# Substitutions in a minibinder against a GNAT acetyltransferase domain

The target was the acetyltransferase (GNAT) domain-containing protein of Methylobacillus rhizosphaerae.

Target sequence: MLATPNLGELFSEYASEAAIPDLGAPIVHYDSYRTMESAGLLHIFAAFDGDHLIGFLVMIASIYPHFGKLLASTESYFVSKSHRHTGAGLKLMAIAEQKARELGAIGFYVSAPLNGVLDRLIERKGFNLTNRVFFKSFSNSGDSHV

Starting binder sequence: SPDDNLPASMSLEEKQELRRRVEARGLDFENFANGYLQLAHELEAEGRERSRDEIIAEVFRAQEKHRVRFYVPQ

A model of the two together, with the target as the first chain:
């Protein structure tokens, strides 16, 4: 997946859609991904149309120390707009879920952008809302002038 | 169930006929129903509602044009 010729193009599309005003666009931290993958914590799923990479799902699977339970969660999840009607997005999620079950995970968390398509449909795929995540930016300290 | 991804207004007989059409064209019905659900929600989010039949036609077009394969880590 990391060696595909169009990874940069797909990631640029993802970054433009996933940008948070105060965080900017996400960027790929290859060394961190390789380290986590080699440790068995990170699992990368990909979708291709021919040789063209059109989607990915990055899953973290780790033991929560408090309960001694393995849980999986999406770290990033994107399908190119050109292929959203292909079913690839939901197929990637189903494949990742199956891998999580094979790893022995007791559950699978999926992060959905607020008010996005995934947010609207995820409960129909058997997920329940358990948490809301709130972000506080420190970069707004520029308002500190009196 | 893939049937739950299709409109509640679609009768069981209509869903069975759609399954036959999808499979006759060499497509997977579960994946077709997933494509339907996603497109319907995308159109609603964009304020571009289309009829059931228009959504079905677009999903057929997309899935016949693109034959997606998947990489699964070991």
């Amino acid at each position: 997946m990391l060696a595909t010729p169009n990874l940069g193009e797909l990631f640029s599309e993802y970054a433009s859609e996933a940008a948070i005003p105060d965080l900017g666009a996400p960027i790929v931290h290859y060394d961190s991904y390789r380290t986590m993958e080699s440790a068995g914590l990170l699992h990368i799923f990909a979708a291709f149309d021919g040789d063209h990479l059109i989607g990915f799902l990055v899953m973290i699977a780790s033991i929560y120390p408090h309960f001694g339970k393995l849980l999986a969660s999406t770290e990033s999840y994107f399908v190119s707009k050109s292929h959203r009607h292909t079913g690839a997005g939901l197929k990637l999620m189903a494949i990742a879920e199956q891998k999580a079950r094979e790893l022995g995970a007791i559950g699978f968390y999926v992060s959905a952008p607020l008010n996005g398509v995934l947010d609207r449909l995820i409960e129909r795929k058997g997920f329940n809302l358990t948490n809301r995540v709130f972000f506080k930016s420190f970069s707004n300290s520029g308002d500190s002038h009196v | 169930s893939p049937d739950d991804n299709l409109p509640a207004s679609m009768s069981l007989e209509e869903k069975q006929e759609l399954r036959r059409r999808v499979e006759a064209r060499g497509l997977d019905f579960e994946n077709f129903a997933n494509g339907y659900l996603q497109l319907a929600h995308e159109l609603e989010a964009e304020g571009r509602e289309r009829s059931r039949d228009e959504i079905i036609a677009e999903v057929f077009r997309a899935q016949e044009k693109h034959r997606v394969r998947f990489y699964v880590p070991q």

Every structure here, and every gain, loss or neutral result, was estimated by computation rather than measured.

1. The first variant combined Asn31→Leu and Arg69→Tyr. Binder Asn31 had hydrogen-bonded to the backbone of target Thr86 and touched Gly87, while Arg69 paired strand to strand with target Phe48 and bonded to the Gly50 backbone. The variant outperformed the start in silico and became the parent sequence. Leu31 lay against target Gly87 and Lys91, and Tyr69 kept its predecessor's bonds while also covering Gly50. Added nonpolar contact may have helped, though neither substitution could be credited separately.

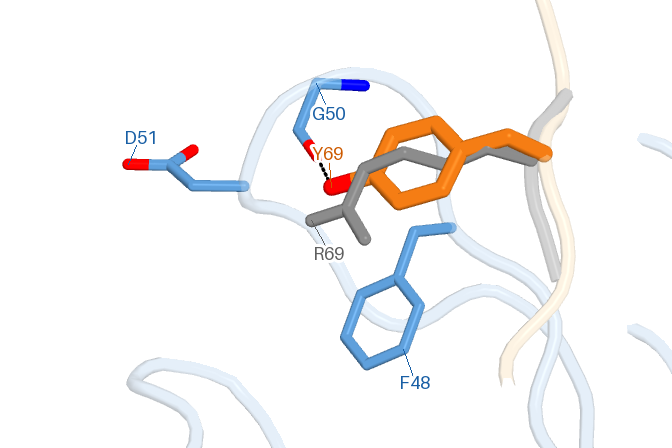
Arg69→Tyr beside target Phe48, Gly50 and Asp51, with the old side chain gray, the new one orange and target residues blue. Only one of the repeated predictions is pictured each time, with dashes for its possible hydrogen bonds; the text goes by what most predictions agree on, which may be fewer bonds.

2. Glu44→Asp shortened a side chain in the binder's second helix that formed a salt bridge with target Arg120. It scored below the parent sequence and was dropped. Asp44 had no lasting target contact, probably because its charge no longer reached the arginine.

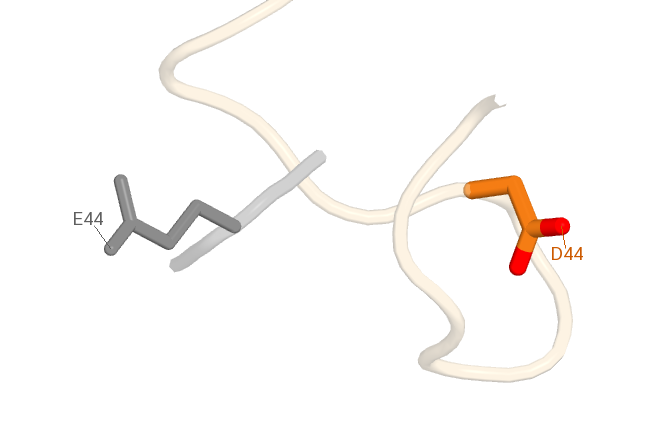
Glu44→Asp, with the old binder superposed on the new pose and no target residue near enough to draw.

3. Arg67→Gly removed a loop side chain that only grazed target Phe48, Asp49 and Gly50. The substitution was predicted to be advantageous and was kept. The Gly67 backbone hydrogen-bonded to target Asp49, and binder Asn34 gained a bond to the backbone of target Gly87. Glycine's flexibility may have eased the turn into the binder's strand.

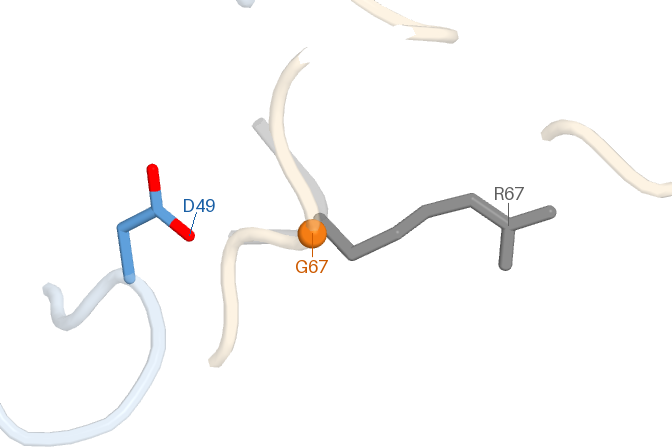
Arg67→Gly beside target Asp49.

4. Tyr69→Ile replaced the strand residue lying against target Phe48 and Gly50. This variant underperformed badly in silico and was discarded. Ile69 still paired with Phe48 but lost all contact with Gly50, suggesting that a short, branched side chain could not span this surface.

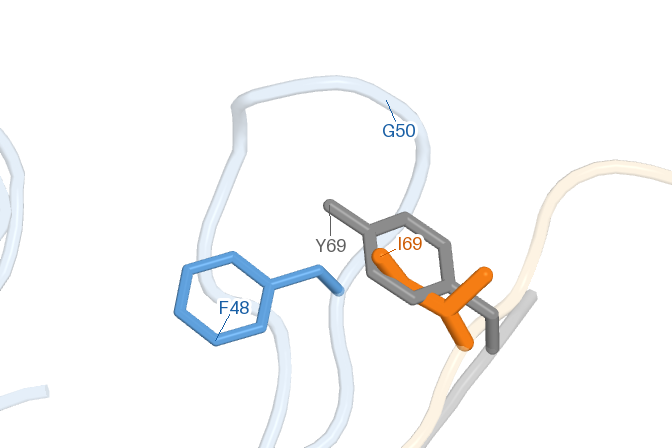
Tyr69→Ile beside target Phe48 and Gly50.

5. Asn34→Asp put a charge on a second-helix residue that touched target Gly87 and Leu90 and hydrogen-bonded to the Gly87 backbone. It scored far below the parent sequence. Asp34 met target Leu90 and Leu121 and formed a salt bridge with Lys125, but left Gly87. The likely cost was the amide's hydrogen bond, which a carboxylate cannot donate.

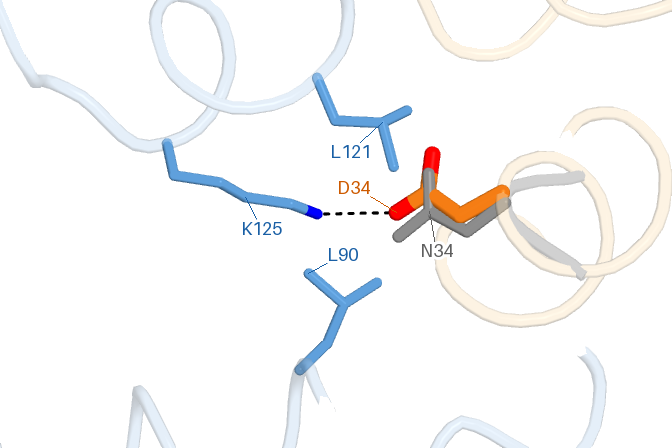
Asn34→Asp near target Leu90, Leu121 and Lys125, with the old binder superposed on the new pose.

6. His41→Leu changed a second-helix residue resting on target Leu121. The variant scored above the parent sequence and replaced it. Leu41 contacted target Val117 as well as Leu121, and its backbone hydrogen-bonded to Arg120. An aliphatic side chain probably suited this greasy patch better than a polar ring.

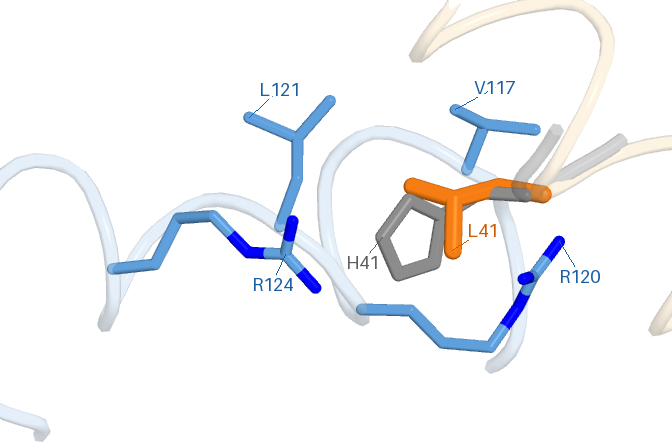
His41→Leu among target Val117, Arg120, Leu121 and Arg124.

7. Gln63→Met altered a third-helix residue that hydrogen-bonded to the backbone of target His85 and Thr86. It was predicted to be damaging and was not kept. Met63 still touched Thr86, but its nonpolar side chain could not replace those bonds, a plausible source of the loss.

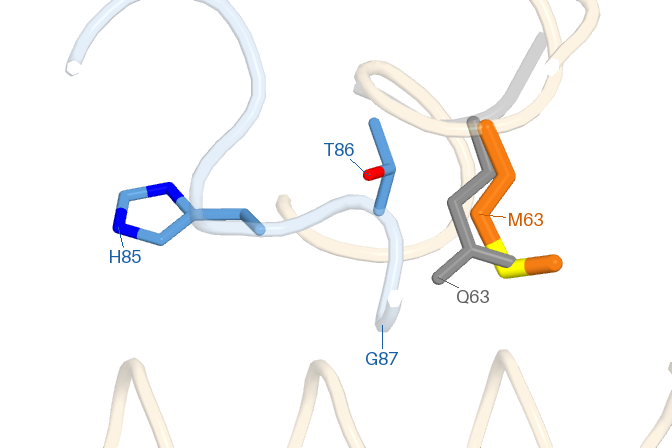
Gln63→Met beside target His85, Thr86 and Gly87.

8. Tyr69→Arg restored the starting residue at the position covering target Phe48 and Gly50. It scored about level with the parent sequence, which stayed unchanged. Arg69 kept the strand pairing and the Gly50 hydrogen bond, and a salt bridge with target Asp51 perhaps offset its reduced packing. Tyrosine therefore may not have driven the first variant's gain.

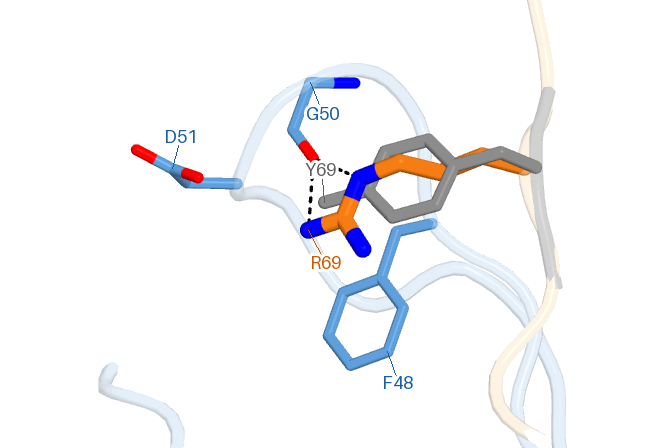
Tyr69→Arg beside target Phe48, Gly50 and Asp51.

9. Asn34→Ser came together with Tyr69→Trp. The asparagine had bonded to the backbone of target Gly87, and the tyrosine had covered target Phe48 and Gly50. The pair was predicted to be severely damaging. Ser34 stayed against Gly87 and Leu90 without the hydrogen bond, while Trp69 kept its bonds but lost packing against Gly50. Either substitution could have been responsible.

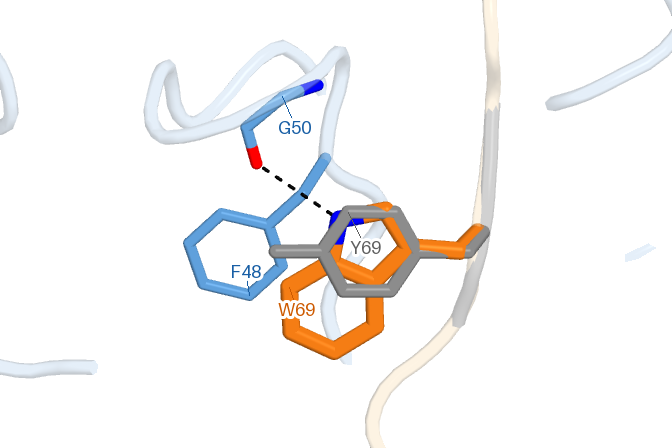
Tyr69→Trp beside target Phe48 and Gly50.

10. Gly35→Gln was paired with Phe70→Tyr. Binder Gly35 had only brushed target His85 and Gly87, whereas Phe70 sat among target Ala47, Ala88, Lys91, Leu92 and Ile95. The variant scored far below the parent sequence. No reliable bound structure emerged, so its contacts could not be read. A hydroxyl in a largely nonpolar pocket, or new bulk against the target loop, may have disrupted the fit.

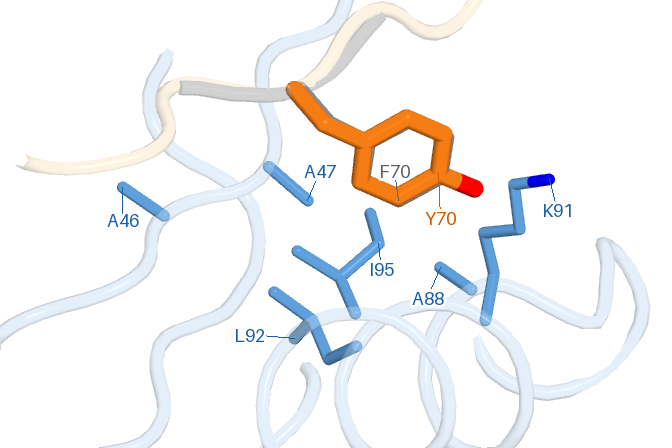
Phe70→Tyr with target Ala46, Ala47, Ala88, Lys91, Leu92 and Ile95.

11. Gln38→Tyr enlarged a second-helix residue touching target Val117. It was predicted to be tolerated, without displacing the parent sequence. Tyr38 kept Val117 and reached target Arg84 and His85, but binder Glu42 lost its packing against His85 and Leu41 its bond to Arg120. These gains and losses may have cancelled.

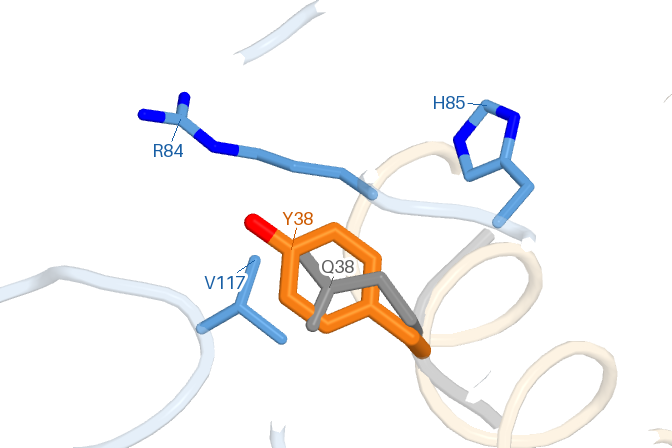
Gln38→Tyr among target Arg84, His85 and Val117.

12. Pro73→Phe changed a residue near the binder's C-terminus that lay along target His43, Ile44 and Phe45. The predicted effect was neutral, and the proline stayed. Phe73 touched target Met1, Ile44 and Ala46 and made a backbone hydrogen bond with Ile44. Its neighbors Val72 and Gln74 lost contact with target Ile95 and Lys99, respectively, so the tail apparently traded one hold for another.

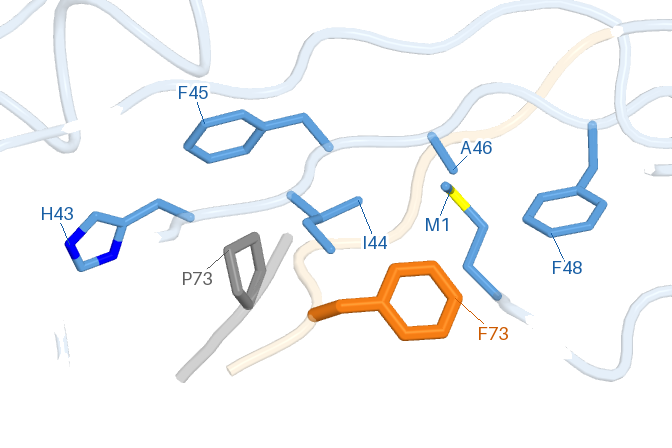
Pro73→Phe near target Met1, His43, Ile44, Phe45, Ala46 and Phe48.

13. Gln38→Leu put a branched, nonpolar side chain at the position touching target Val117. It underperformed the parent sequence by a wide margin in silico. Leu38 contacted target Leu90 instead, and binder Val68 lost target Ile54. Glutamine and tyrosine had both reached Val117, so that contact may have mattered, although it hardly explained so large a drop.

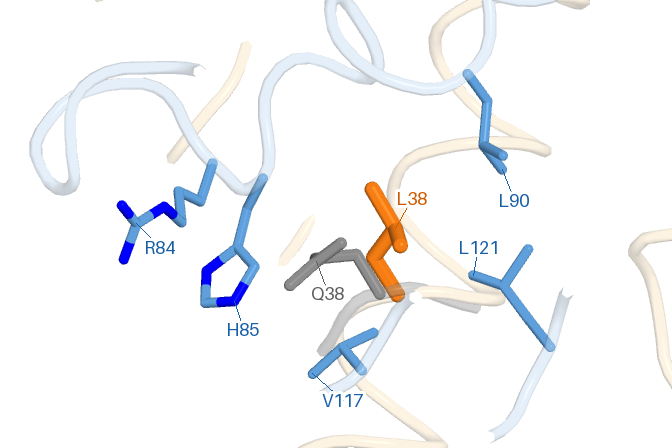
Gln38→Leu among target Arg84, His85, Leu90, Val117 and Leu121.

14. Gln63→Met and Tyr69→Arg were combined, replacing the residue bonded to target His85 and Thr86 and the one covering target Phe48 and Gly50. The variant scored roughly the same as the parent sequence, which was retained. Met63 again lacked the glutamine's hydrogen bonds, and Arg69 again formed a salt bridge with target Asp51. The bridge may have compensated, but arginine alone had brought no gain, so the contacts left this result partly unexplained.

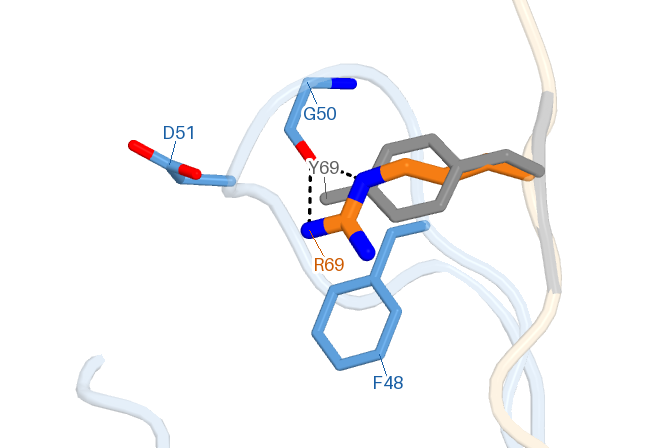
Tyr69→Arg, from the double variant, beside target Phe48, Gly50 and Asp51.

15. Asn34→Arg placed a long, positive side chain where the amide had bonded to the backbone of target Gly87. The substitution was predicted to be strongly damaging. Arg34 touched target Gly87, Leu90 and Lys91 and sat near the like charge of Lys125. Repulsion may have contributed, but the loss shared with aspartate and serine was the Gly87 hydrogen bond.

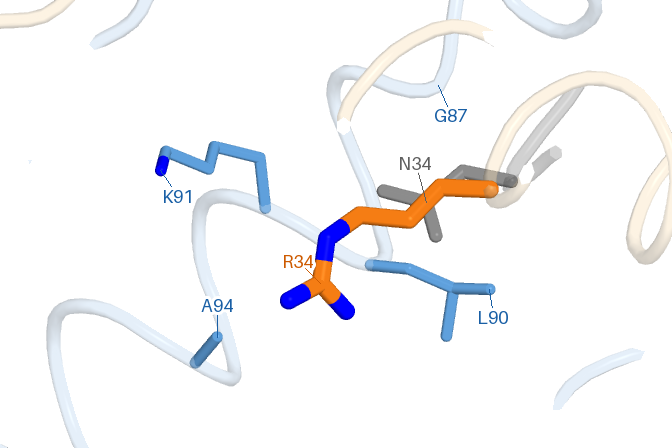
Asn34→Arg beside target Gly87, Leu90, Lys91 and Ala94.

16. Asp4→Trp accompanied Ala62→Tyr. Binder Asp4, in the N-terminal loop, had scarcely reached target Arg124, and Ala62, in the third helix, had rested on target His85. The pair underperformed in silico and was dropped. Trp4 remained peripheral, while Tyr62 bonded to the backbone of target Ser82 and His83 and touched His83, His85 and Thr86. These richer contacts did not account for the decline.

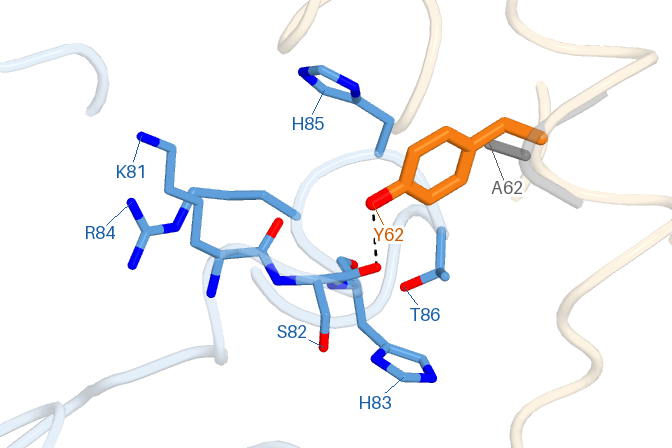
Ala62→Tyr beside the target segment from Lys81 to Thr86.

17. Gln38→Tyr returned alongside Arg52→Lys. The glutamine had touched target Val117, and the third-helix arginine had no persistent target partner. Together they were predicted to be tolerated, leaving the parent sequence in place. Tyr38 again met target Arg84, His85 and Val117, and Lys52 stayed off the interface, consistent with the result for tyrosine alone.

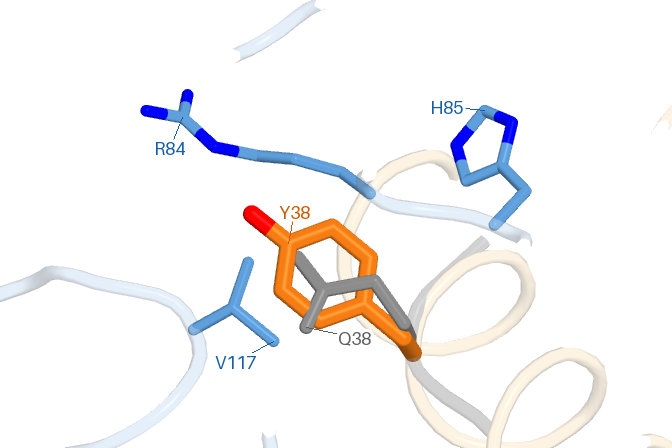
Gln38→Tyr, from the double variant, among target Arg84, His85 and Val117.

18. Asn5→Asp was combined with Ala62→Ser. Binder Asn5 had hydrogen-bonded to target Lys125, and Ala62 had leaned on target His85. The variant scored below the parent sequence. Asp5 formed a salt bridge with Lys125, whereas Ser62 made only glancing contact with His85 and Thr86. Lost packing may have outweighed an exposed charge pair, though the effects were not separated.

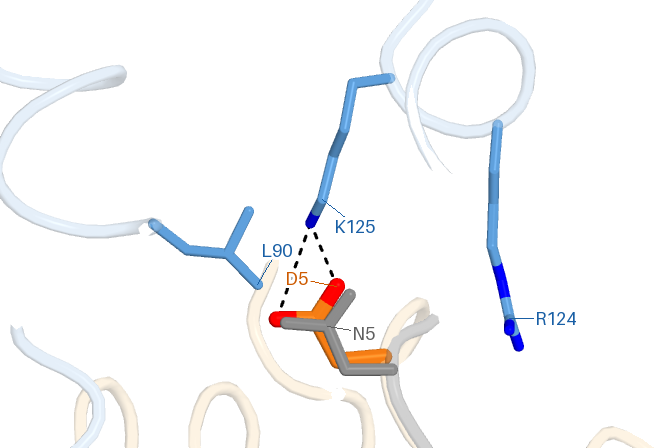
Asn5→Asp near target Leu90, Arg124 and Lys125.

The best design was variant 6, carrying Asn31→Leu, His41→Leu, Arg67→Gly and Arg69→Tyr. It far outperformed the start in silico, and its interface was predicted with confidence.

Final binder sequence: SPDDNLPASMSLEEKQELRRRVEARGLDFELFANGYLQLALELEAEGRERSRDEIIAEVFRAQEKHGVYFYVPQ

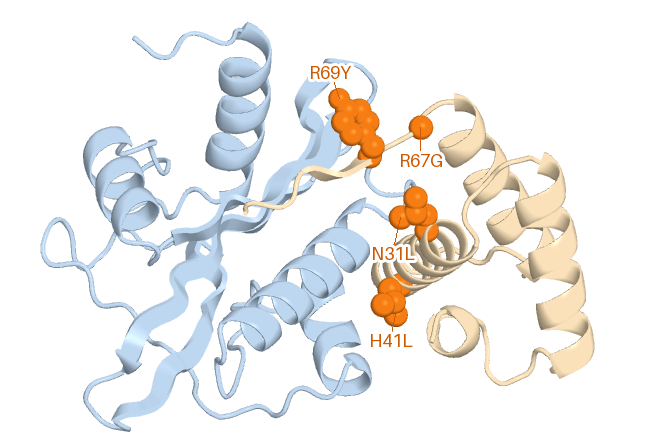
The final complex, with the target pale blue, the binder pale orange and side chains that differ from the start as orange spheres.

The predictions favored a binder strand pairing with target Phe48 and Ala46 through positions 69 and 71, with Phe70 in the pocket around target Ala47, Leu92 and Ile95. Position 69 suited tyrosine or arginine, both able to bond with target Gly50, and glycine suited position 67.

In the binder's helices, they favored Leu41 against target Val117 and Leu121, and the amides of Asn34 and Gln63 against the target backbone from His85 to Gly87. Leu31 and the small Ala62 also belonged to the best design, although neither was tested alone. Position 38 accepted glutamine or tyrosine, and position 73 proline or phenylalanine.

The predictions argued against either charge at binder position 34, leucine at 38, isoleucine at 69, aspartate at 44 and, less consistently, methionine at 63. Ser34 with Trp69 and Gln35 with Tyr70 were strongly disfavored as pairs. Added salt bridges or aromatic bulk did not reliably help, so the modelled interface was best served by preserving its hydrogen bonds to the target backbone and fitting nonpolar side chains to nonpolar patches.